# A helical minibinder against a Microbacterium NUDIX protein

We begin with a 76-residue minibinder that rests two helices against a NUDIX domain-containing protein from Microbacterium. Every structure and binding effect here is predicted by computation, not measured in an experiment.

Here is the target, possibly one domain of the full protein: MTTVFLHDGERVLLLHREGSRVIEDSWVGIGGHVEPGESVEDAALRELAEEVGLRRNDLYGLLLRYTATRETGAETRIVHYFTARLADGVAAPTRCTEGTLHWFALDADLSKLPMPPTGRIVVDHWQRMGRFDVKTRNVRMDRPGAVSIAPG

And here is the starting binder: GLSRAYRIDAALALFARKYEEKHPGASDEEQAKVGRRILRIFKSFKEDQFDEAMRRAEEEFGIDASEEFEEIEREH

Backbone model:
Amino acid sequence: MTTVFLHDGERVLLLHREGSRVIEDSWVGIGGHVEPGESVEDAALRELAEEVGLRRNDLYGLLLRYTATRETGAETRIVHYFTARLADGVAAPTRCTEGTLHWFALDADLSKLPMPPTGRIVVDHWQRMGRFDVKTRNVRMDRPGAVSIAPG
Amino acid sequence: GLSRAYRIDAALALFARKYEEKHPGASDEEQAKVGRRILRIFKSFKEDQFDEAMRRAEEEFGIDASEEFEEIEREH
């Protein structure tokens, strides 16, 4: 899985996937599954193009910031969290077939937005700490309440 | 030229790297506090005072960043 937090230096873009009988209500970045033979960076770029129509030249960077590993008994889930800076003069995305796009100030209180478990941890850490440095980090979630964040 | 928002982002990243080099034992909390202070400095100056904001941040943290920042700007 990849996800991208697209930002413009003042605001961050989140996708609201409205809840239904089939999917859980959640706020996420732009992303999806990594395809066979695809690098995580290529998957992140492909999802940006497919979901919001942005290509590498529309960005001032695409940086892997967190690799989150969640253990759930017999299953291991890995999500790669990127940030991307929208280049000056590129129109901000307004539509996505996957849900509704919303821009939030980089310092907005996002604590009440439902997010996937590792997404909640990454967004909270990024807003408070990660956006003020250039480190890459590994996040591990082995069980509820057992979370660690370490430099990569 | 580059937008004010981008220039501030680039300056924050540069100061973050140099602060970590100068203070390798700093906690993540300490580094985040420094980053927020640097952001406040840059936002307290008008756009045409960017060089002045740079010098203020350099003075406060004892970091020499301006030459490398000019190089970063030339690459864009």

Near the binder's N-terminus, S3 hydrogen-bonds to target D88. Along helix 1, Y6 lies against target Y60 and R85, D9 pairs with target R85, A16 touches target D133, and E20 pairs with target K135.

On helix 2, D28 forms salt bridges with target K135 and R137 and joins A32 against target M129. Binder Q31 meets target D133, while binder R36 reaches the target's F132 and R128 backbone. Each variant changes the baseline, our best binder so far.

## Helix 1 and the target's loops

We start with Y6→E, which replaces the ring lying on target Y60 and R85. The variant scores above the starting design and becomes the baseline. The glutamate hydrogen-bonds to the backbone of target D88, and binder L2 settles on target Y60. These gains may outweigh the cost of bringing two negative charges together.

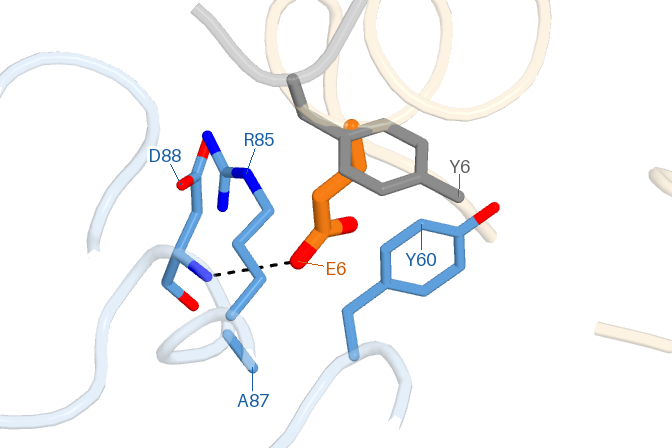
Y6→E, with the old side chain in gray, the new in orange, and target Y60, R85, A87 and D88 in blue. In every panel, a dashed line is a polar contact in that particular model; some don't hold up in repeat predictions, and the text doesn't count them.

Further along, L12→H changes a leucine that only grazes target R131 and F132. The modelled interaction gets stronger, and we keep the change. Histidine rests on target F132 and hydrogen-bonds to its backbone, something a leucine side chain cannot do, which probably explains the gain.

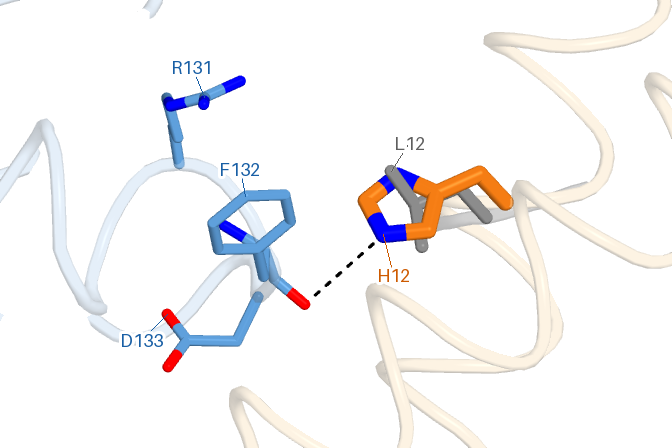
L12→H beside target R131, F132 and D133.

## Across the two-helix face

E6→D + E20→Y + A32→M changes residues touching target D88, K135, and the M129 and F132 pair, respectively. This variant scores far below the baseline. Binder D6 trades target D88 for Y60 and a salt bridge with R85, while binder D28 loses a hydrogen bond to target H125. The interface seems to shift, but we cannot blame any single change.

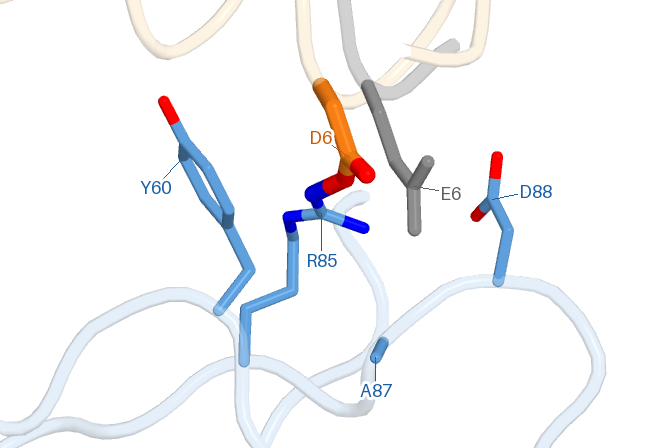
E6→D beside target Y60, R85, A87 and D88.

On helix 2, Q31→S shortens a side chain lying against target D133 and K135. It is predicted to be harmless but no improvement, so glutamine stays. Serine still touches target D133 and hydrogen-bonds to target K135, apparently an even trade.

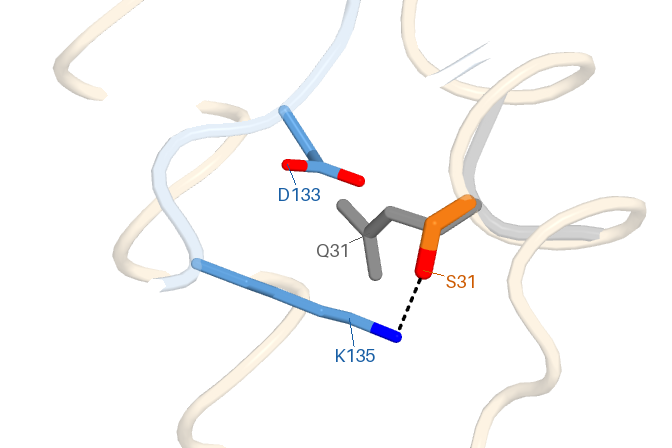
Q31→S with target D133 and K135.

## The edge around target Y60 and D88

S3→K replaces the loop serine that hydrogen-bonds to target D88. The modelled interaction gets weaker. Lysine touches the aspartate but forms neither a hydrogen bond nor a salt bridge, suggesting that opposite charge alone cannot replace a well-placed hydroxyl.

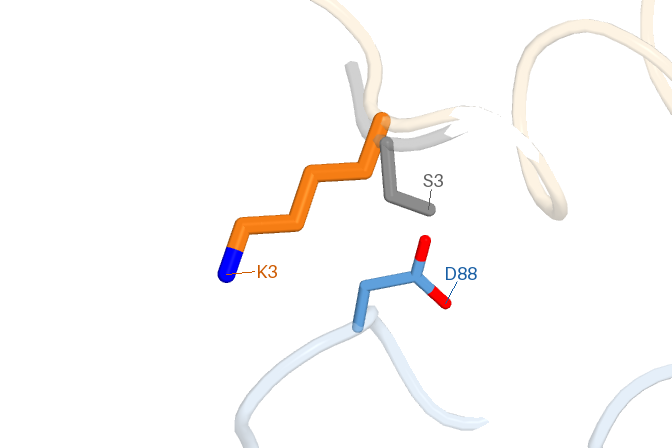
S3→K next to target D88.

Over on helix 4, I72→L alters a residue that just brushes target Y60. The variant scores level with the baseline and is not kept. Leucine makes no lasting contact with the target, and there was probably little to lose.

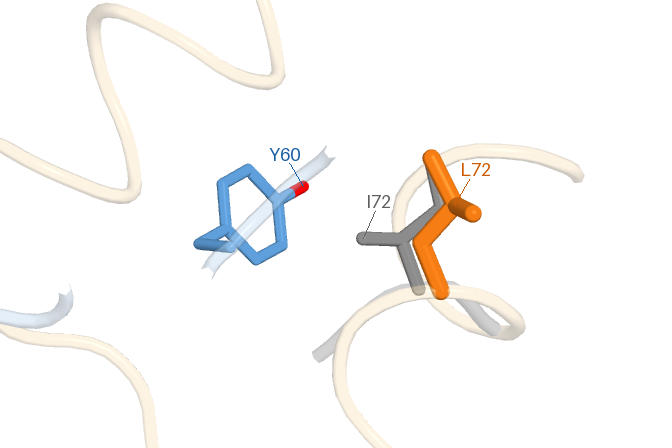
I72→L with target Y60.

E6→P removes the glutamate bonded to the backbone of target D88. This is predicted to be very harmful. Proline touches target R85 and D88 without that bond. It also lacks a backbone amide hydrogen and restricts the chain, so it may distort the start of helix 1.

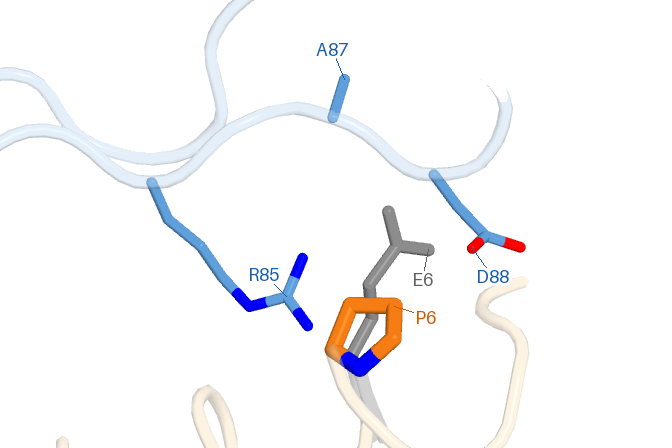
E6→P beside target R85, A87 and D88.

## The charged contacts and their surroundings

D9→N + D28→E + I72→V changes the partner of target R85, the aspartate contacting target H125, M129, K135 and R137, and the faint contact with target Y60. The modelled interaction gets much weaker. Binder N9 loses the salt bridge, and binder E28 holds on only to target M129 and R137. Either loss could matter, one reflecting charge and the other reach.

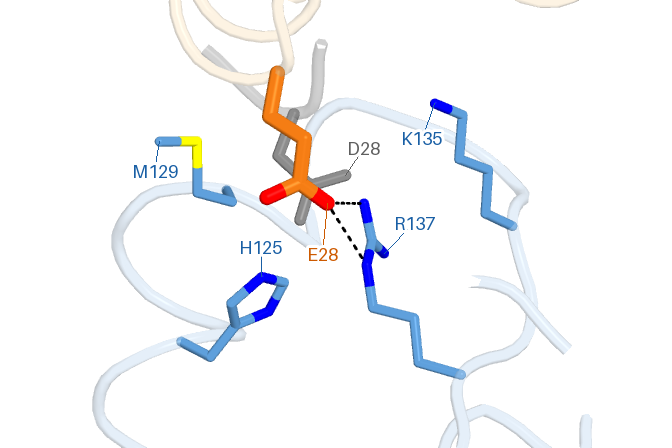
D28→E among target H125, M129, K135 and R137.

E20→R reverses the charge of a helix 1 residue resting on target K135. It scores far below the baseline. Arginine gains a salt bridge with target D133 but sits near the target's positive K135 and R137, and binder H12 and D28 lose their hydrogen bonds. Repulsion plausibly outweighs the new pairing.

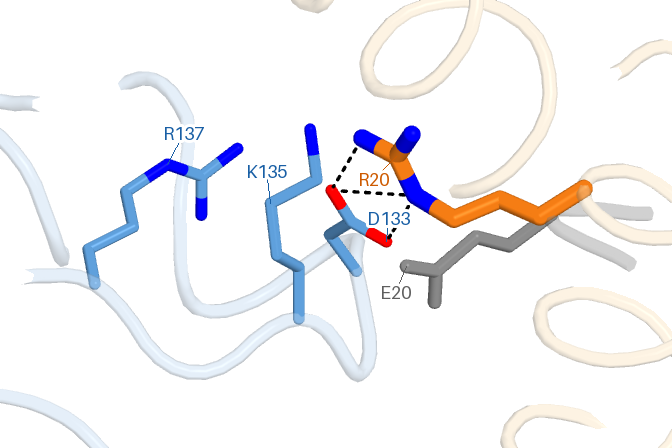
E20→R with target D133, K135 and R137.

K43→H changes a helix 2 residue with no persistent partner on the target. The predicted effect is neutral, and lysine stays. Histidine finds no partner either, and a new salt bridge between binder E6 and target R85 brings no evident benefit.

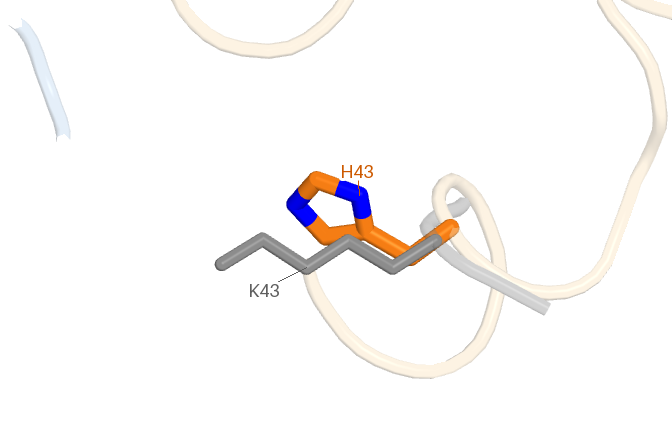
K43→H, with no target residue near enough to draw.

D28→K + E29→Y + Q31→E alters the aspartate paired with target K135 and R137, a glutamate skimming target M129, and the glutamine on target D133 and K135. The combination is predicted to be very harmful. No reliable binding position emerges, so we have no contacts to read. A lysine facing two positive target residues is one plausible cause.

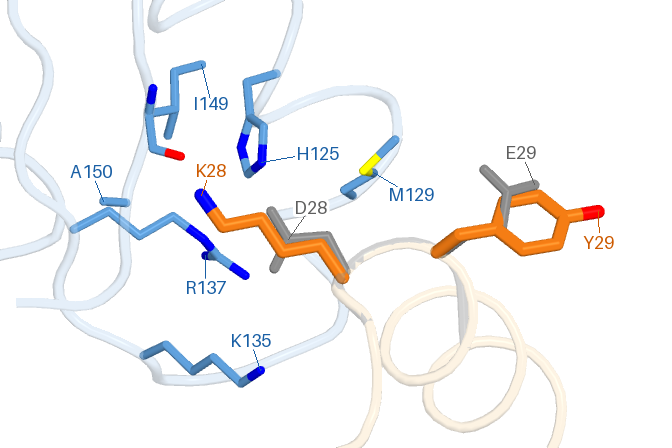
D28→K + E29→Y laid onto the baseline's pose, with target H125, M129, K135, R137, I149 and A150.

## Around target V134 and M129

In helix 1, A13→E enlarges an alanine that scarcely reaches target V134. The variant scores below the baseline. Glutamate now presses against that valine, but placing a charge against a nonpolar side chain probably costs more than the contact returns.

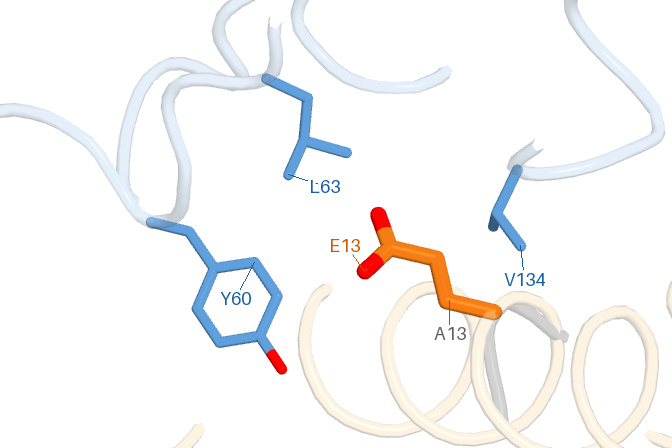
A13→E near target Y60, L63 and V134.

E20→Y + D28→I + A32→I replaces the glutamate on target K135, the aspartate bonded to target H125, K135 and R137, and the alanine on target M129 and F132. The modelled interaction becomes far weaker, and the binder cannot be placed with confidence. Lost charge pairing and added bulk are both possible reasons.

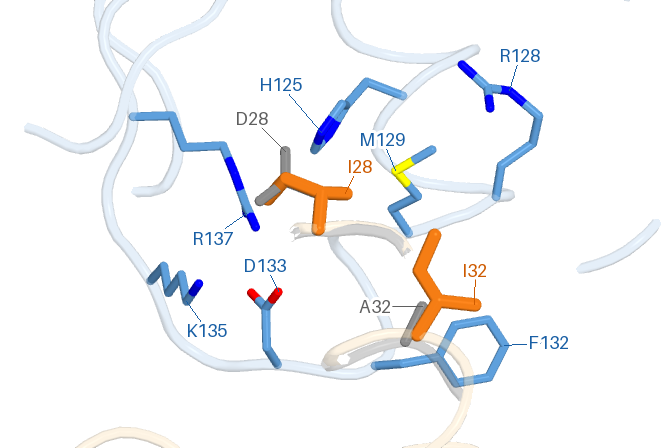
D28→I + A32→I laid onto the baseline's pose, with target H125, R128, M129, F132, D133, K135 and R137.

## The target's aromatic residues and their neighbours

At the binder's C-terminus, H76→R changes a residue leaning on target Y60. The modelled interaction is essentially unchanged, so histidine stays. Arginine leans on the same ring, suggesting that either side chain can serve.

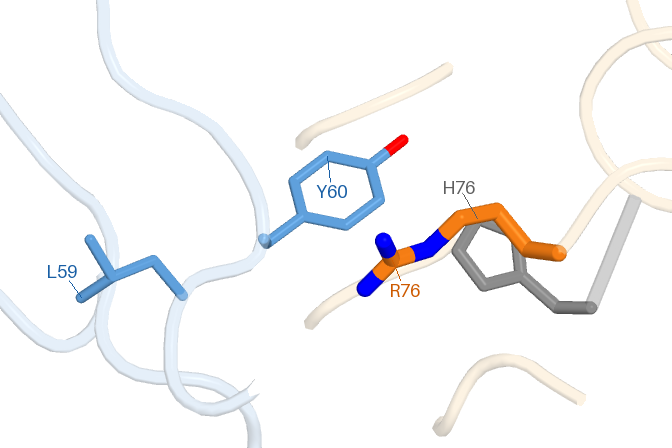
H76→R beside target L59 and Y60.

R36→Y replaces the helix 2 arginine lying on target F132. The change is predicted to be harmful. Tyrosine touches the same residue, so the contacts do not explain the difference.

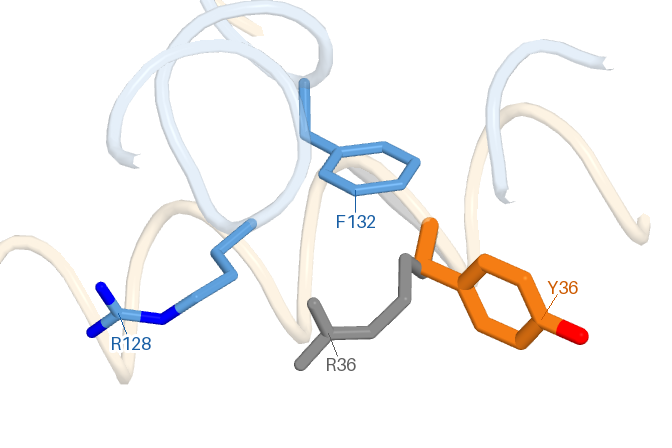
R36→Y with target R128 and F132.

E6→Y + E20→Q + A32→Y restores the original tyrosine where glutamate meets target D88, and changes the residues on target K135, M129 and F132. It scores far below the baseline. Binder Y6 spreads over target Y60, R85, A87 and D88, and the other two keep their partners, but binder D28 loses its bond to target H125. Crowding at binder position 32 may contribute, though no variant isolates it.

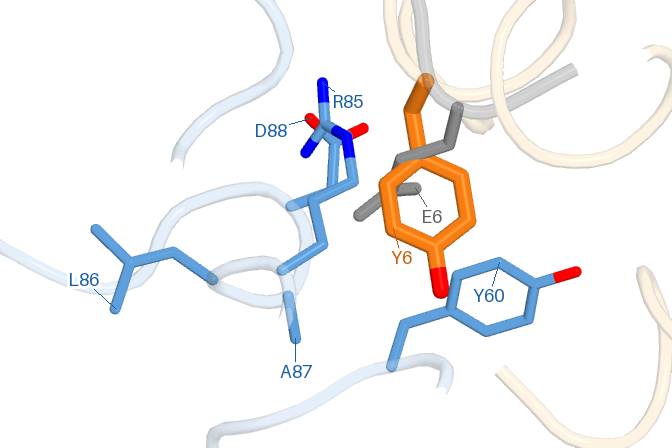
E6→Y among target Y60, R85, L86, A87 and D88.

E6→L + V34→A + F42→L replaces that same glutamate at target D88 and shrinks two helix 2 residues that have no regular target contact. The modelled interaction gets stronger, and all three changes are kept. Binder L6 nestles against target Y60, R85 and D88, and binder S3 regains a backbone hydrogen bond with target D88. Leucine may fill this site without charge repulsion, but the other changes could also help by adjusting the fold.

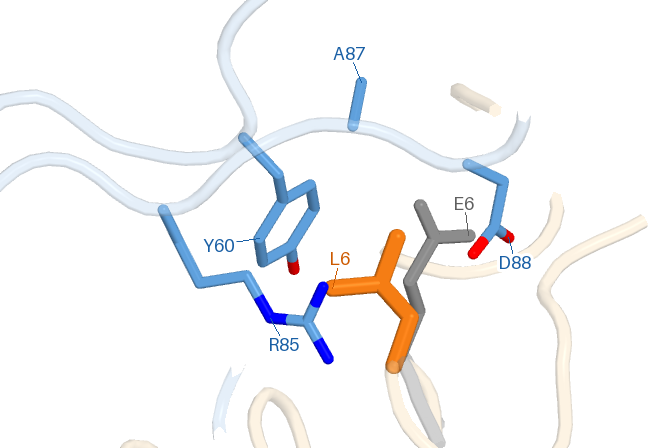
E6→L beside target Y60, R85, A87 and D88.

## The whole interface

That last variant is our best overall, and it scores far above the start. It carries Y6→L + L12→H + V34→A + F42→L.

Here is its sequence: GLSRALRIDAAHALFARKYEEKHPGASDEEQAKAGRRILRILKSFKEDQFDEAMRRAEEEFGIDASEEFEEIEREH

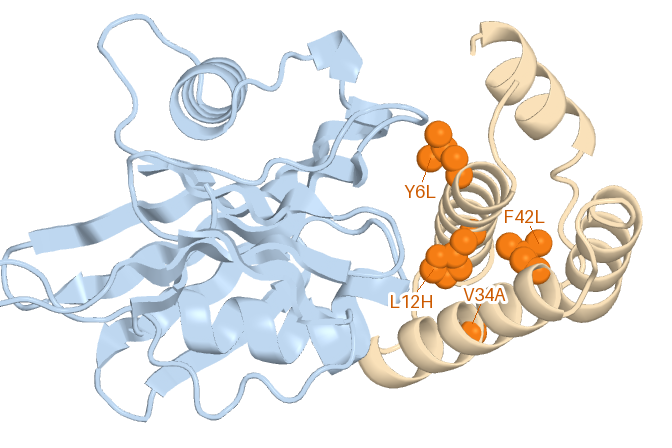
The final complex, with the target in pale blue, the binder in pale orange, and side chains that differ from the start as orange spheres.

So what does this target want? The final interface is confidently predicted and centres on two patches. Facing target Y60, R85 and D88, the predictions favor a hydrogen-bonding serine at binder position 3 and retain the salt-bridging aspartate at 9. At binder position 6, glutamate scores above tyrosine, and leucine does better still alongside its two companion changes.

Facing the target's stretch from H125 to R137, they favor histidine at binder position 12 and arginine at 36, both against target F132, and glutamate at 20 beside target K135. Binder D28 looks central: every variant that replaces it or loses its bond to target H125 scores far lower, although it is never changed alone. Binder positions 31, 43, 72 and 76 each tolerate the single change tried.

The predictions argue against lysine at binder position 3, proline at 6, glutamate at 13, arginine at 20 and tyrosine at 36. With less certainty, since the evidence comes only from combined changes, they also favor keeping binder position 32 small against target M129.